The target is 3-deoxy-D-manno-octulosonate 8-phosphate phosphatase KdsC, from Verrucomicrobiota.

Target sequence: MKKLSVQARCRRVRLFLCDVDGVLTDATVFMGEGIELKRFNIRDGLGLRLLQEGGIKVGWISRRPSPATTVRANDLKVDFLVQTRGSKVAAAEEILKQTGLGWENAAFMGDDVVDLGMLRRAGLAVTVCDGVAEARKLAHYVTRHAGGKGAVREVAEMILKSRRLWSSIIEKHAE

Starting minibinder: SVNVDIKLDTIKQDGEYGDVLFAEDGDDVFVASYTIGDPDDPDNAEENLKKLEAIRKFLLDVIEEARKQ

Predicted starting complex, target first:
């Protein structure tokens, strides 16, 4: 079997999937006054939008149903949002069927033991620098930024640069 | 003091009115969903206002705590 570089894996990405808590956030949630408040990162938000401009579908898969996550996902117009207490792998397989893609076309970012099935299957498996040791062992790439601190933006840029899409996207925004 | 940009959109859901909260502070985006009573019903006006002020105070406390980190 040929060993693929991270850059070669990035070039095959057509679908970007990630967990929410511990990836898009630092895994904290603020509870008070009858509401659930989540702290996201603004740079991650633009990173996801830039992936979509590059023709890459974006999906979030979480095992913790959350009204705050729904609000953020709708604001960013993510292509797929799955919030279920069931299998993340089963959710991802449904997305792959709907898009006509295979696991080799999927990037996945996760941070904890519940993500190991996804990390084992993804064509580009990514964890955050503060992810669990088991996730870091399976990952093809470990981010320099922590969850909720720009980790998703880091990976979005890496994918777009590897696919040679970054320059044209930047030129369009500089107009 | 904390300067935030708060967006409020009202969504009617099964006899309750939903709304959303967005607040930006540096690189942070704070997001929540909450409900209020029907704003067109005058019996709800005082309770809705108290709820919104409590939510605003909660958000400002969270942002201020986050800035200490």
């Amino acid at each position: 079997m040929k060993k693929l570089s991270v850059q070669a894996r990035c070039r095959r990405v057509r679908l970007f999937l990630c967990d929410v808590d511990g990836v898009l956030t630092d895994a904290t949630v603020f509870m008070g006054e009858g509401i659930e408040l989540k702290r996201f990162n603004i740079r991650d938000g633009l990173g996801l939008r830039l992936l979509q401009e590059g023709g890459i579908k974006v999906g979030w898969i979480s095992r913790r149903p959350s009204p705050a996550t729904t609000v953020r996902a709708n604001d960013l117009k993510v292509d797929f949002l799955v919030q279920t207490r069931g299998s993340k792998v089963a959710a991802a397989e449904e997305i792959l069927k709907q898009t006509g893609l295979g696991w080799e076309n999927a990037a996945f970012m996760g941070d904890d033991v519940v993500d190991l099935g996804m990390l084992r299957r993804a064509g580009l498996a990514v964890t955050v620098c503060d992810g669990v040791a088991e996730a870091r062992k399976l990952a093809h790439y470990v981010t320099r930024h922590a969850g909720g601190k720009g980790a998703v933006r880091e990976v979005a840029e890496m994918i777009l640069k590897s696919r040679r899409l970054w320059s044209s996207i930047i030129e369009k925004h500089a107009e | 003091s904390v300067n935030v940009d708060i967006k409020l959109d009202t969504i009617k859901q099964d006899g309750e009115y939903g709304d959303v909260l967005f607040a930006e502070d540096g690189d942070d985006v704070f997001v929540a969903s909450y409900t209020i009573g029907d704003p067109d019903d005058p019996d709800n006006a005082e309770e809705n206002l108290k709820k919104l002020e409590a939510i605003r105070k909660f958000l400002l406390d969270v942002i201020e705590e986050a800035r200490k980190q």

Every structure and outcome here is a model's prediction, not an experimental measurement.

What's the likely effect of changing A to K at binder position 32? Likely a large loss in binding, so the starting design stays. A32, on the binder's third strand, rests against the target's L37. With lysine, the model finds no reliable placement for the binder. A long, charged side chain probably fits poorly where a methyl group meets a leucine.

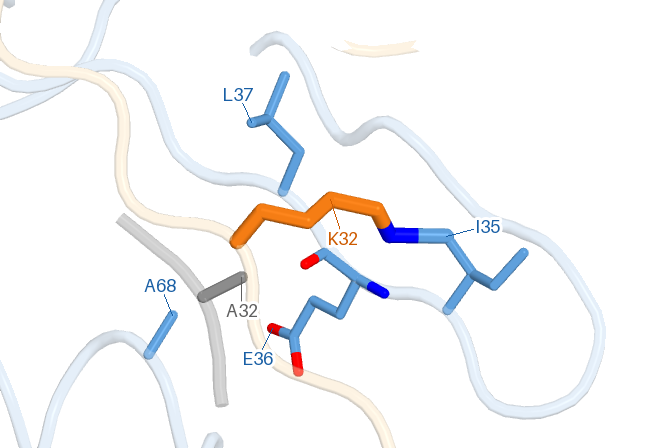
A to K at position 32, with the old side chain gray, the new one orange, and target residues I35, E36, L37 and A68 blue. The close-ups each come from a single predicted structure, whose polar contacts are dashed; the text follows the consensus of the predictions, so the two can differ.

Is a variant with V to I at position 31 and A to N at position 32 predicted to bind more strongly? No, it is predicted to bind far more weakly, and both edits are dropped. V31 nestles among the target's F40, A68, V71 and R72, but the variant has no dependable pose. Isoleucine may crowd that site, or polar asparagine may suit the target's L37 badly; this step cannot separate them.

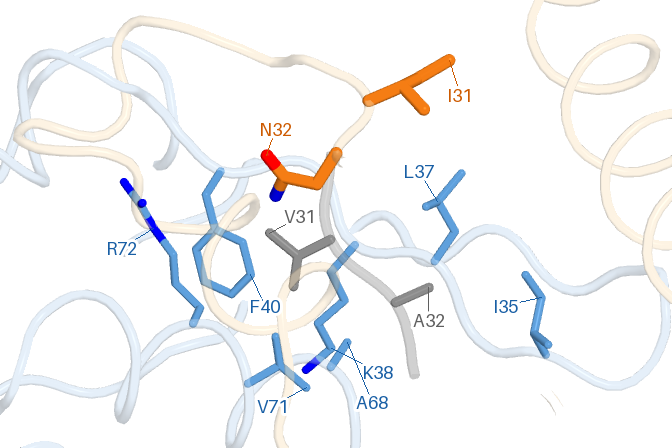
V to I at position 31 and A to N at position 32, laid onto the earlier pose, near target L37, F40 and V71.

Does F to N at position 22 outperform the best design so far at binding? No, it underperforms badly in the prediction and is set aside. F22, on the second strand, lies against V71 and D75 of a target helix. With asparagine, the binder's placement becomes uncertain, which suggests that this version of the interface depends on the ring's packing.

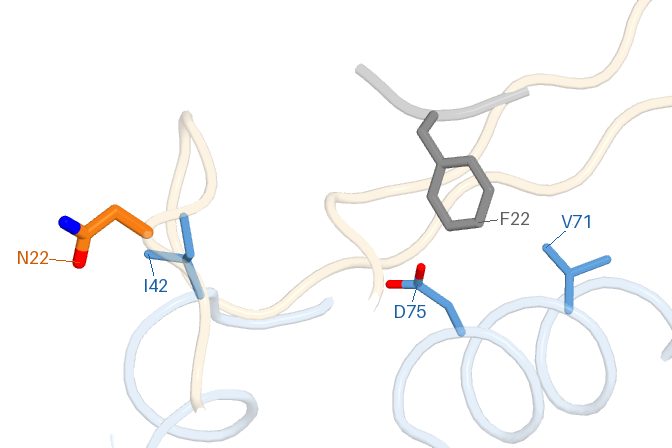
F to N at position 22, laid onto the earlier pose, with target I42, V71 and D75.

Suppose position 29 changes from V to E. Would this become a poorer binder? Yes, a poorer one by prediction, so valine stays. Glutamate keeps the backbone hydrogen bond to the target's F40 and still touches F40 and R72. However, it loses valine's contact with the target's I42 and sits near the target's D75. Lost hydrophobic packing and repulsion between the acids are both plausible costs.

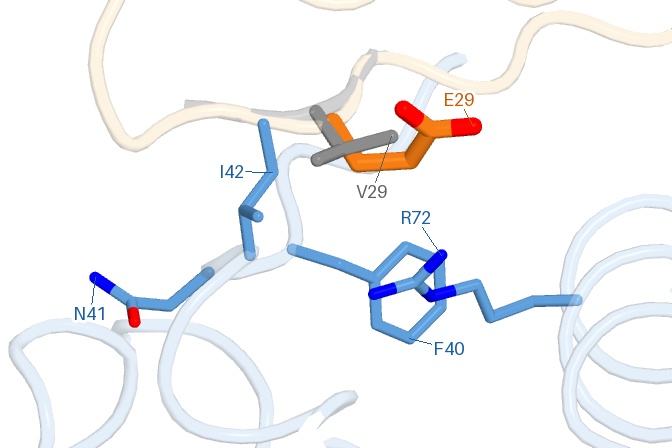
V to E at position 29, with target F40, N41, I42 and R72.

What's the likely effect of F to Y at position 30 together with S to Q at position 33? A predicted gain in binding, and both edits carry forward. Tyrosine lies against the target's L37 and R39, just as phenylalanine does. Glutamine keeps serine's contact with the target's P67 and also reaches V71. That longer reach may help, though neither edit can take the credit alone.

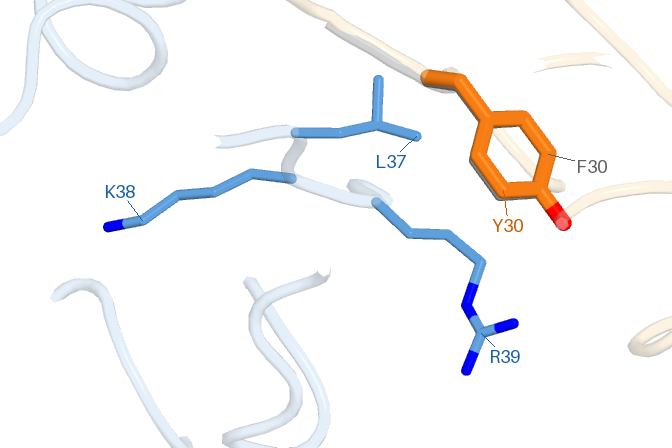
F to Y at position 30, with target L37, K38 and R39.

Is a variant with E to K at position 24 and F to V at position 58 predicted to bind more strongly? No, its computed binding is much weaker, and it is discarded. Either side chain at 24 touches the target's I42. F58, on the binder's helix, spreads across the target's F30, M31, G32, E33, I35 and L37, whereas valine makes no lasting contact. The binder's A54 and L59 lose their contacts too. Loosened helix packing seems the likelier cause, but the charge reversal could contribute.

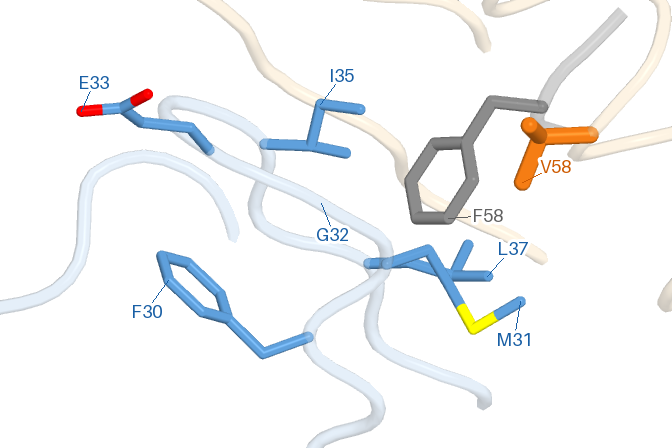
F to V at position 58, with target F30, M31, I35 and L37.

Does G to Y at position 18 outperform the best design so far? Yes, it outperforms in modelled binding, and it joins Y30 and Q33. Glycine has no stable contact here, while tyrosine settles against the target's P67. The binder's I11 and Q13 now meet that proline too, and Q13 hydrogen-bonds to the target's T70. Some contacts fade, including those of the binder's F22 and Q33 with the target's V71. Aromatic rings pack well on proline, which may anchor this side of the sheet.

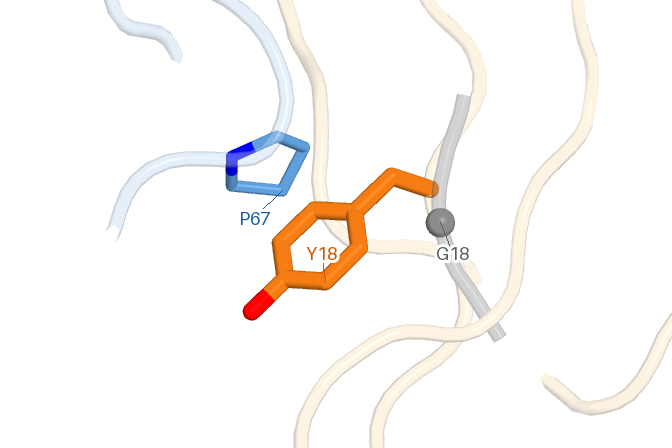
G to Y at position 18 beside target P67, with the old binder laid onto the new pose.

Suppose position 33 goes back from Q to S. Would this become a poorer binder? No, it is predicted to be about as good, and Q33 stays. Serine gives up glutamine's hydrogen bonds to the target's S66 and A68, but keeps the backbone bond to E36 and the contact with P67. With Y18 present, the longer side chain seems dispensable.

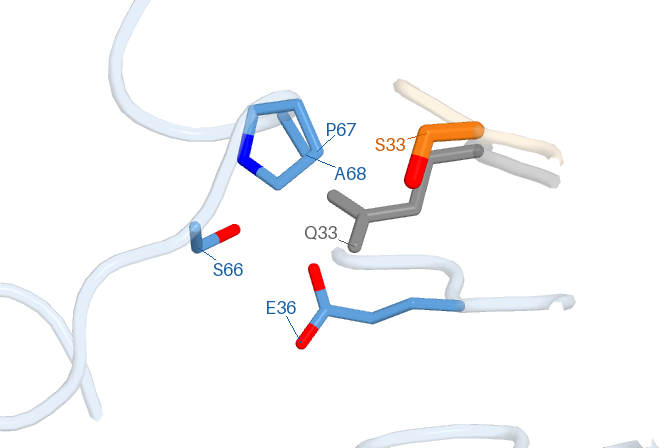
Q to S at position 33, with target E36, S66, P67 and A68.

What's the likely effect of D to V at position 9 plus Y to H at position 34? No real change in expected binding, so neither is kept. Valine rests on the target's V71, which aspartate only grazes. Histidine keeps tyrosine's contacts with the target's G34 and I35, loses E33, and hydrogen-bonds to the G34 backbone. These differences may be minor, or they may cancel.

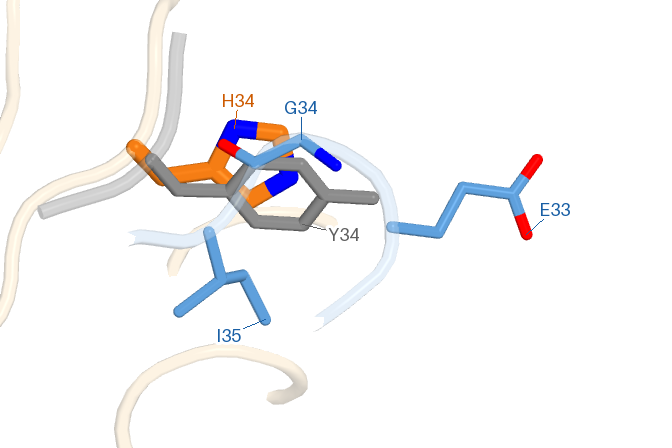
Y to H at position 34, with target E33, G34 and I35.

Is a variant with F to D at position 22 and F to W at position 58 predicted to bind more strongly? No, it appears comparable and is not adopted. Aspartate replaces packing against the target's D75 with a nearby like charge. Tryptophan keeps contact with the target's I35 and L37 and adds M31. Given the earlier loss with asparagine at 22, this tolerance is striking. Tryptophan may compensate, or the contacts gained around the target's P67 may make F22 less important.

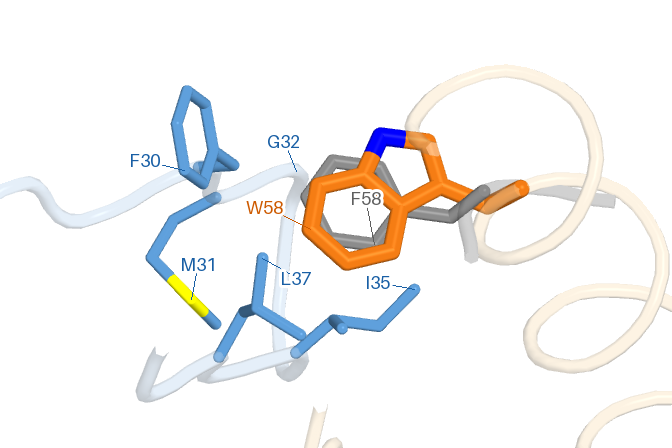
F to W at position 58, with target M31, I35 and L37.

Does Y to V at position 34 with T to K at position 35 outperform the best design so far? No, they perform alike in predicted binding, so the design is unchanged. Valine retains only the target's I35 from tyrosine's contacts. Threonine's backbone hydrogen bond to the target's G34 disappears, and lysine merely brushes that residue. This end of the strand seems forgiving.

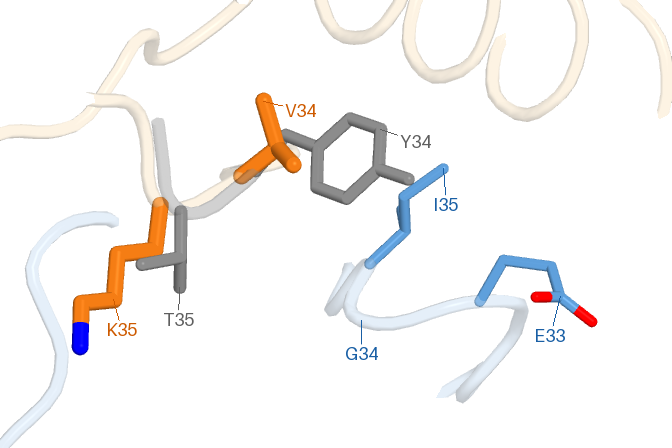
Y to V at position 34 and T to K at position 35, with target E33, G34 and I35.

Suppose the binder carries E to S at position 24 and D to P at position 28. Would it bind more poorly? Yes, according to the prediction, and both edits are dropped. The contacts don't explain it: position 24 still skims the target's I42, and position 28 still meets the target's R39. Proline may strain the start of the third strand, but this step does not isolate it.

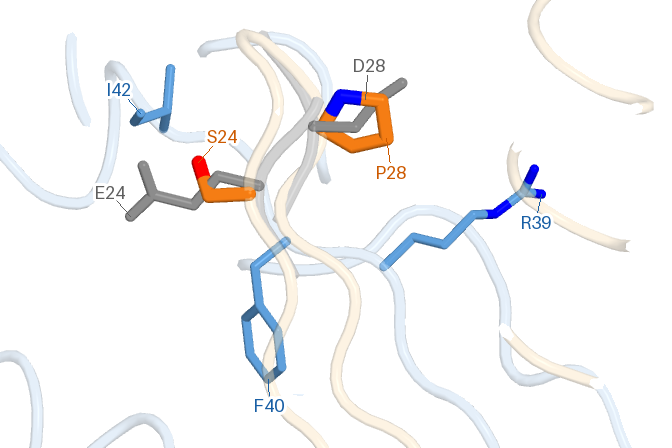
D to P at position 28 and E to S at position 24, with target R39, F40 and I42.

What's the likely effect of V to W at position 31 with A to N at position 32? A large predicted loss in binding, so neither carries forward. V31 makes a backbone hydrogen bond to the target's K38 and fits among F40, A68 and V71; the variant cannot be placed with confidence. Tryptophan may be too bulky. Yet both variants at 31 also carry N32, which alone might explain both losses.

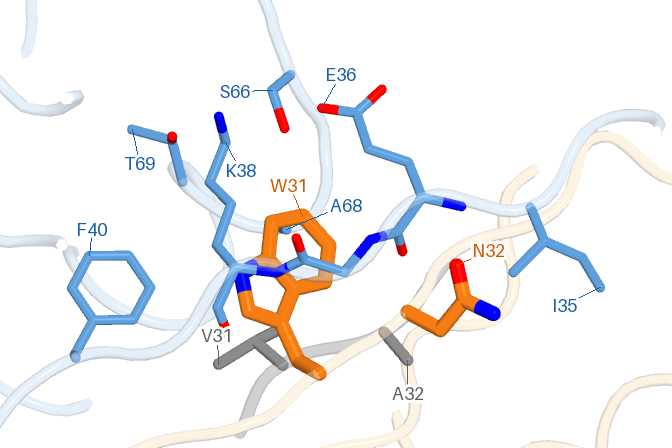
V to W at position 31 and A to N at position 32, laid onto the earlier pose, near target L37, K38, F40 and A68.

Is Y to V at position 34, on its own, predicted to strengthen binding? No, it appears comparable, and tyrosine stays. Valine again touches the target's I35 and gives up E33 and G34, so the ring's extra contacts seem to add little. The matching outcome with and without K35 suggests that lysine is roughly neutral too.

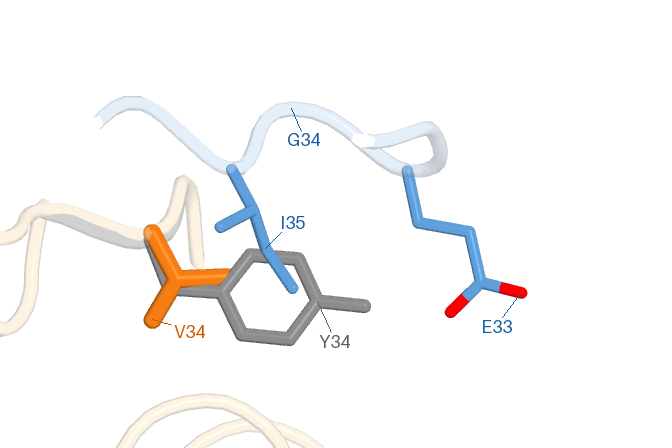
Y to V at position 34, with target E33, G34 and I35.

Does Y to D at position 30 outperform the best design so far? No, their computed binding is alike, and Y30 remains. Aspartate still touches the target's L37 and trades packing on R39 for a salt bridge. The binder's D28 also pairs with that arginine, while its T35 loses the backbone bond to the target's G34. Charge pairing may make up for the missing ring.

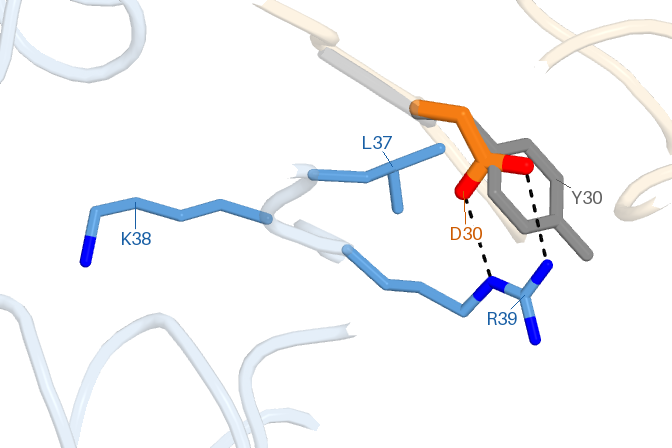
Y to D at position 30, with target L37, K38 and R39.

The best design overall carries G to Y at position 18, F to Y at position 30 and S to Q at position 33. It is predicted to bind far better than the start, with a confidently modelled interface.

Final sequence: SVNVDIKLDTIKQDGEYYDVLFAEDGDDVYVAQYTIGDPDDPDNAEENLKKLEAIRKFLLDVIEEARKQ

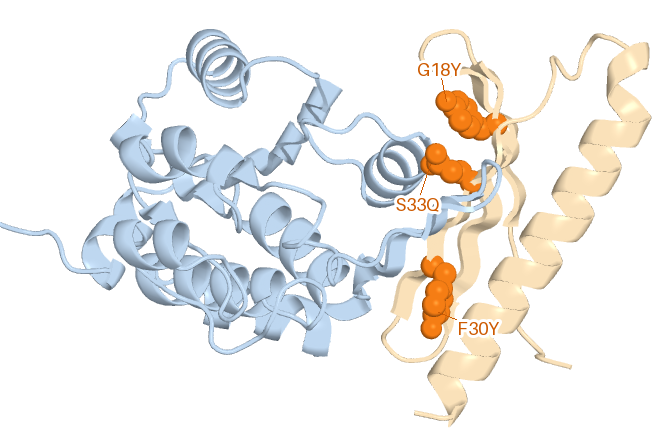
The whole final complex, with the target pale blue, the binder pale orange, and side chains that differ from the start as orange spheres.

So what does this target want? The predictions favor a binder strand that pairs with the target's backbone from G34 to I42, through binder positions 27, 29, 31, 33 and 35. Along it, they favor compact nonpolar side chains: valines at 29 and 31 against the target's F40, and alanine at 32 against its L37. On either side, they favor tyrosine at 18 on the target's P67 and a large aromatic at 58 over its I35 and L37, though 31 and 58 are only varied alongside other edits. Phenylalanine is the safer choice at 22, where the need seems to depend on the rest of the interface.

There is more freedom elsewhere. Position 30 accepts a ring or an acid beside the target's R39, 33 takes glutamine or serine, and 34 and 35 tolerate change. The predictions argue against larger polar or charged residues at 32 and an acid at 29 near the target's D75. Less certainly, they also disfavor extra bulk at 31, a small side chain at 58 and proline at 28.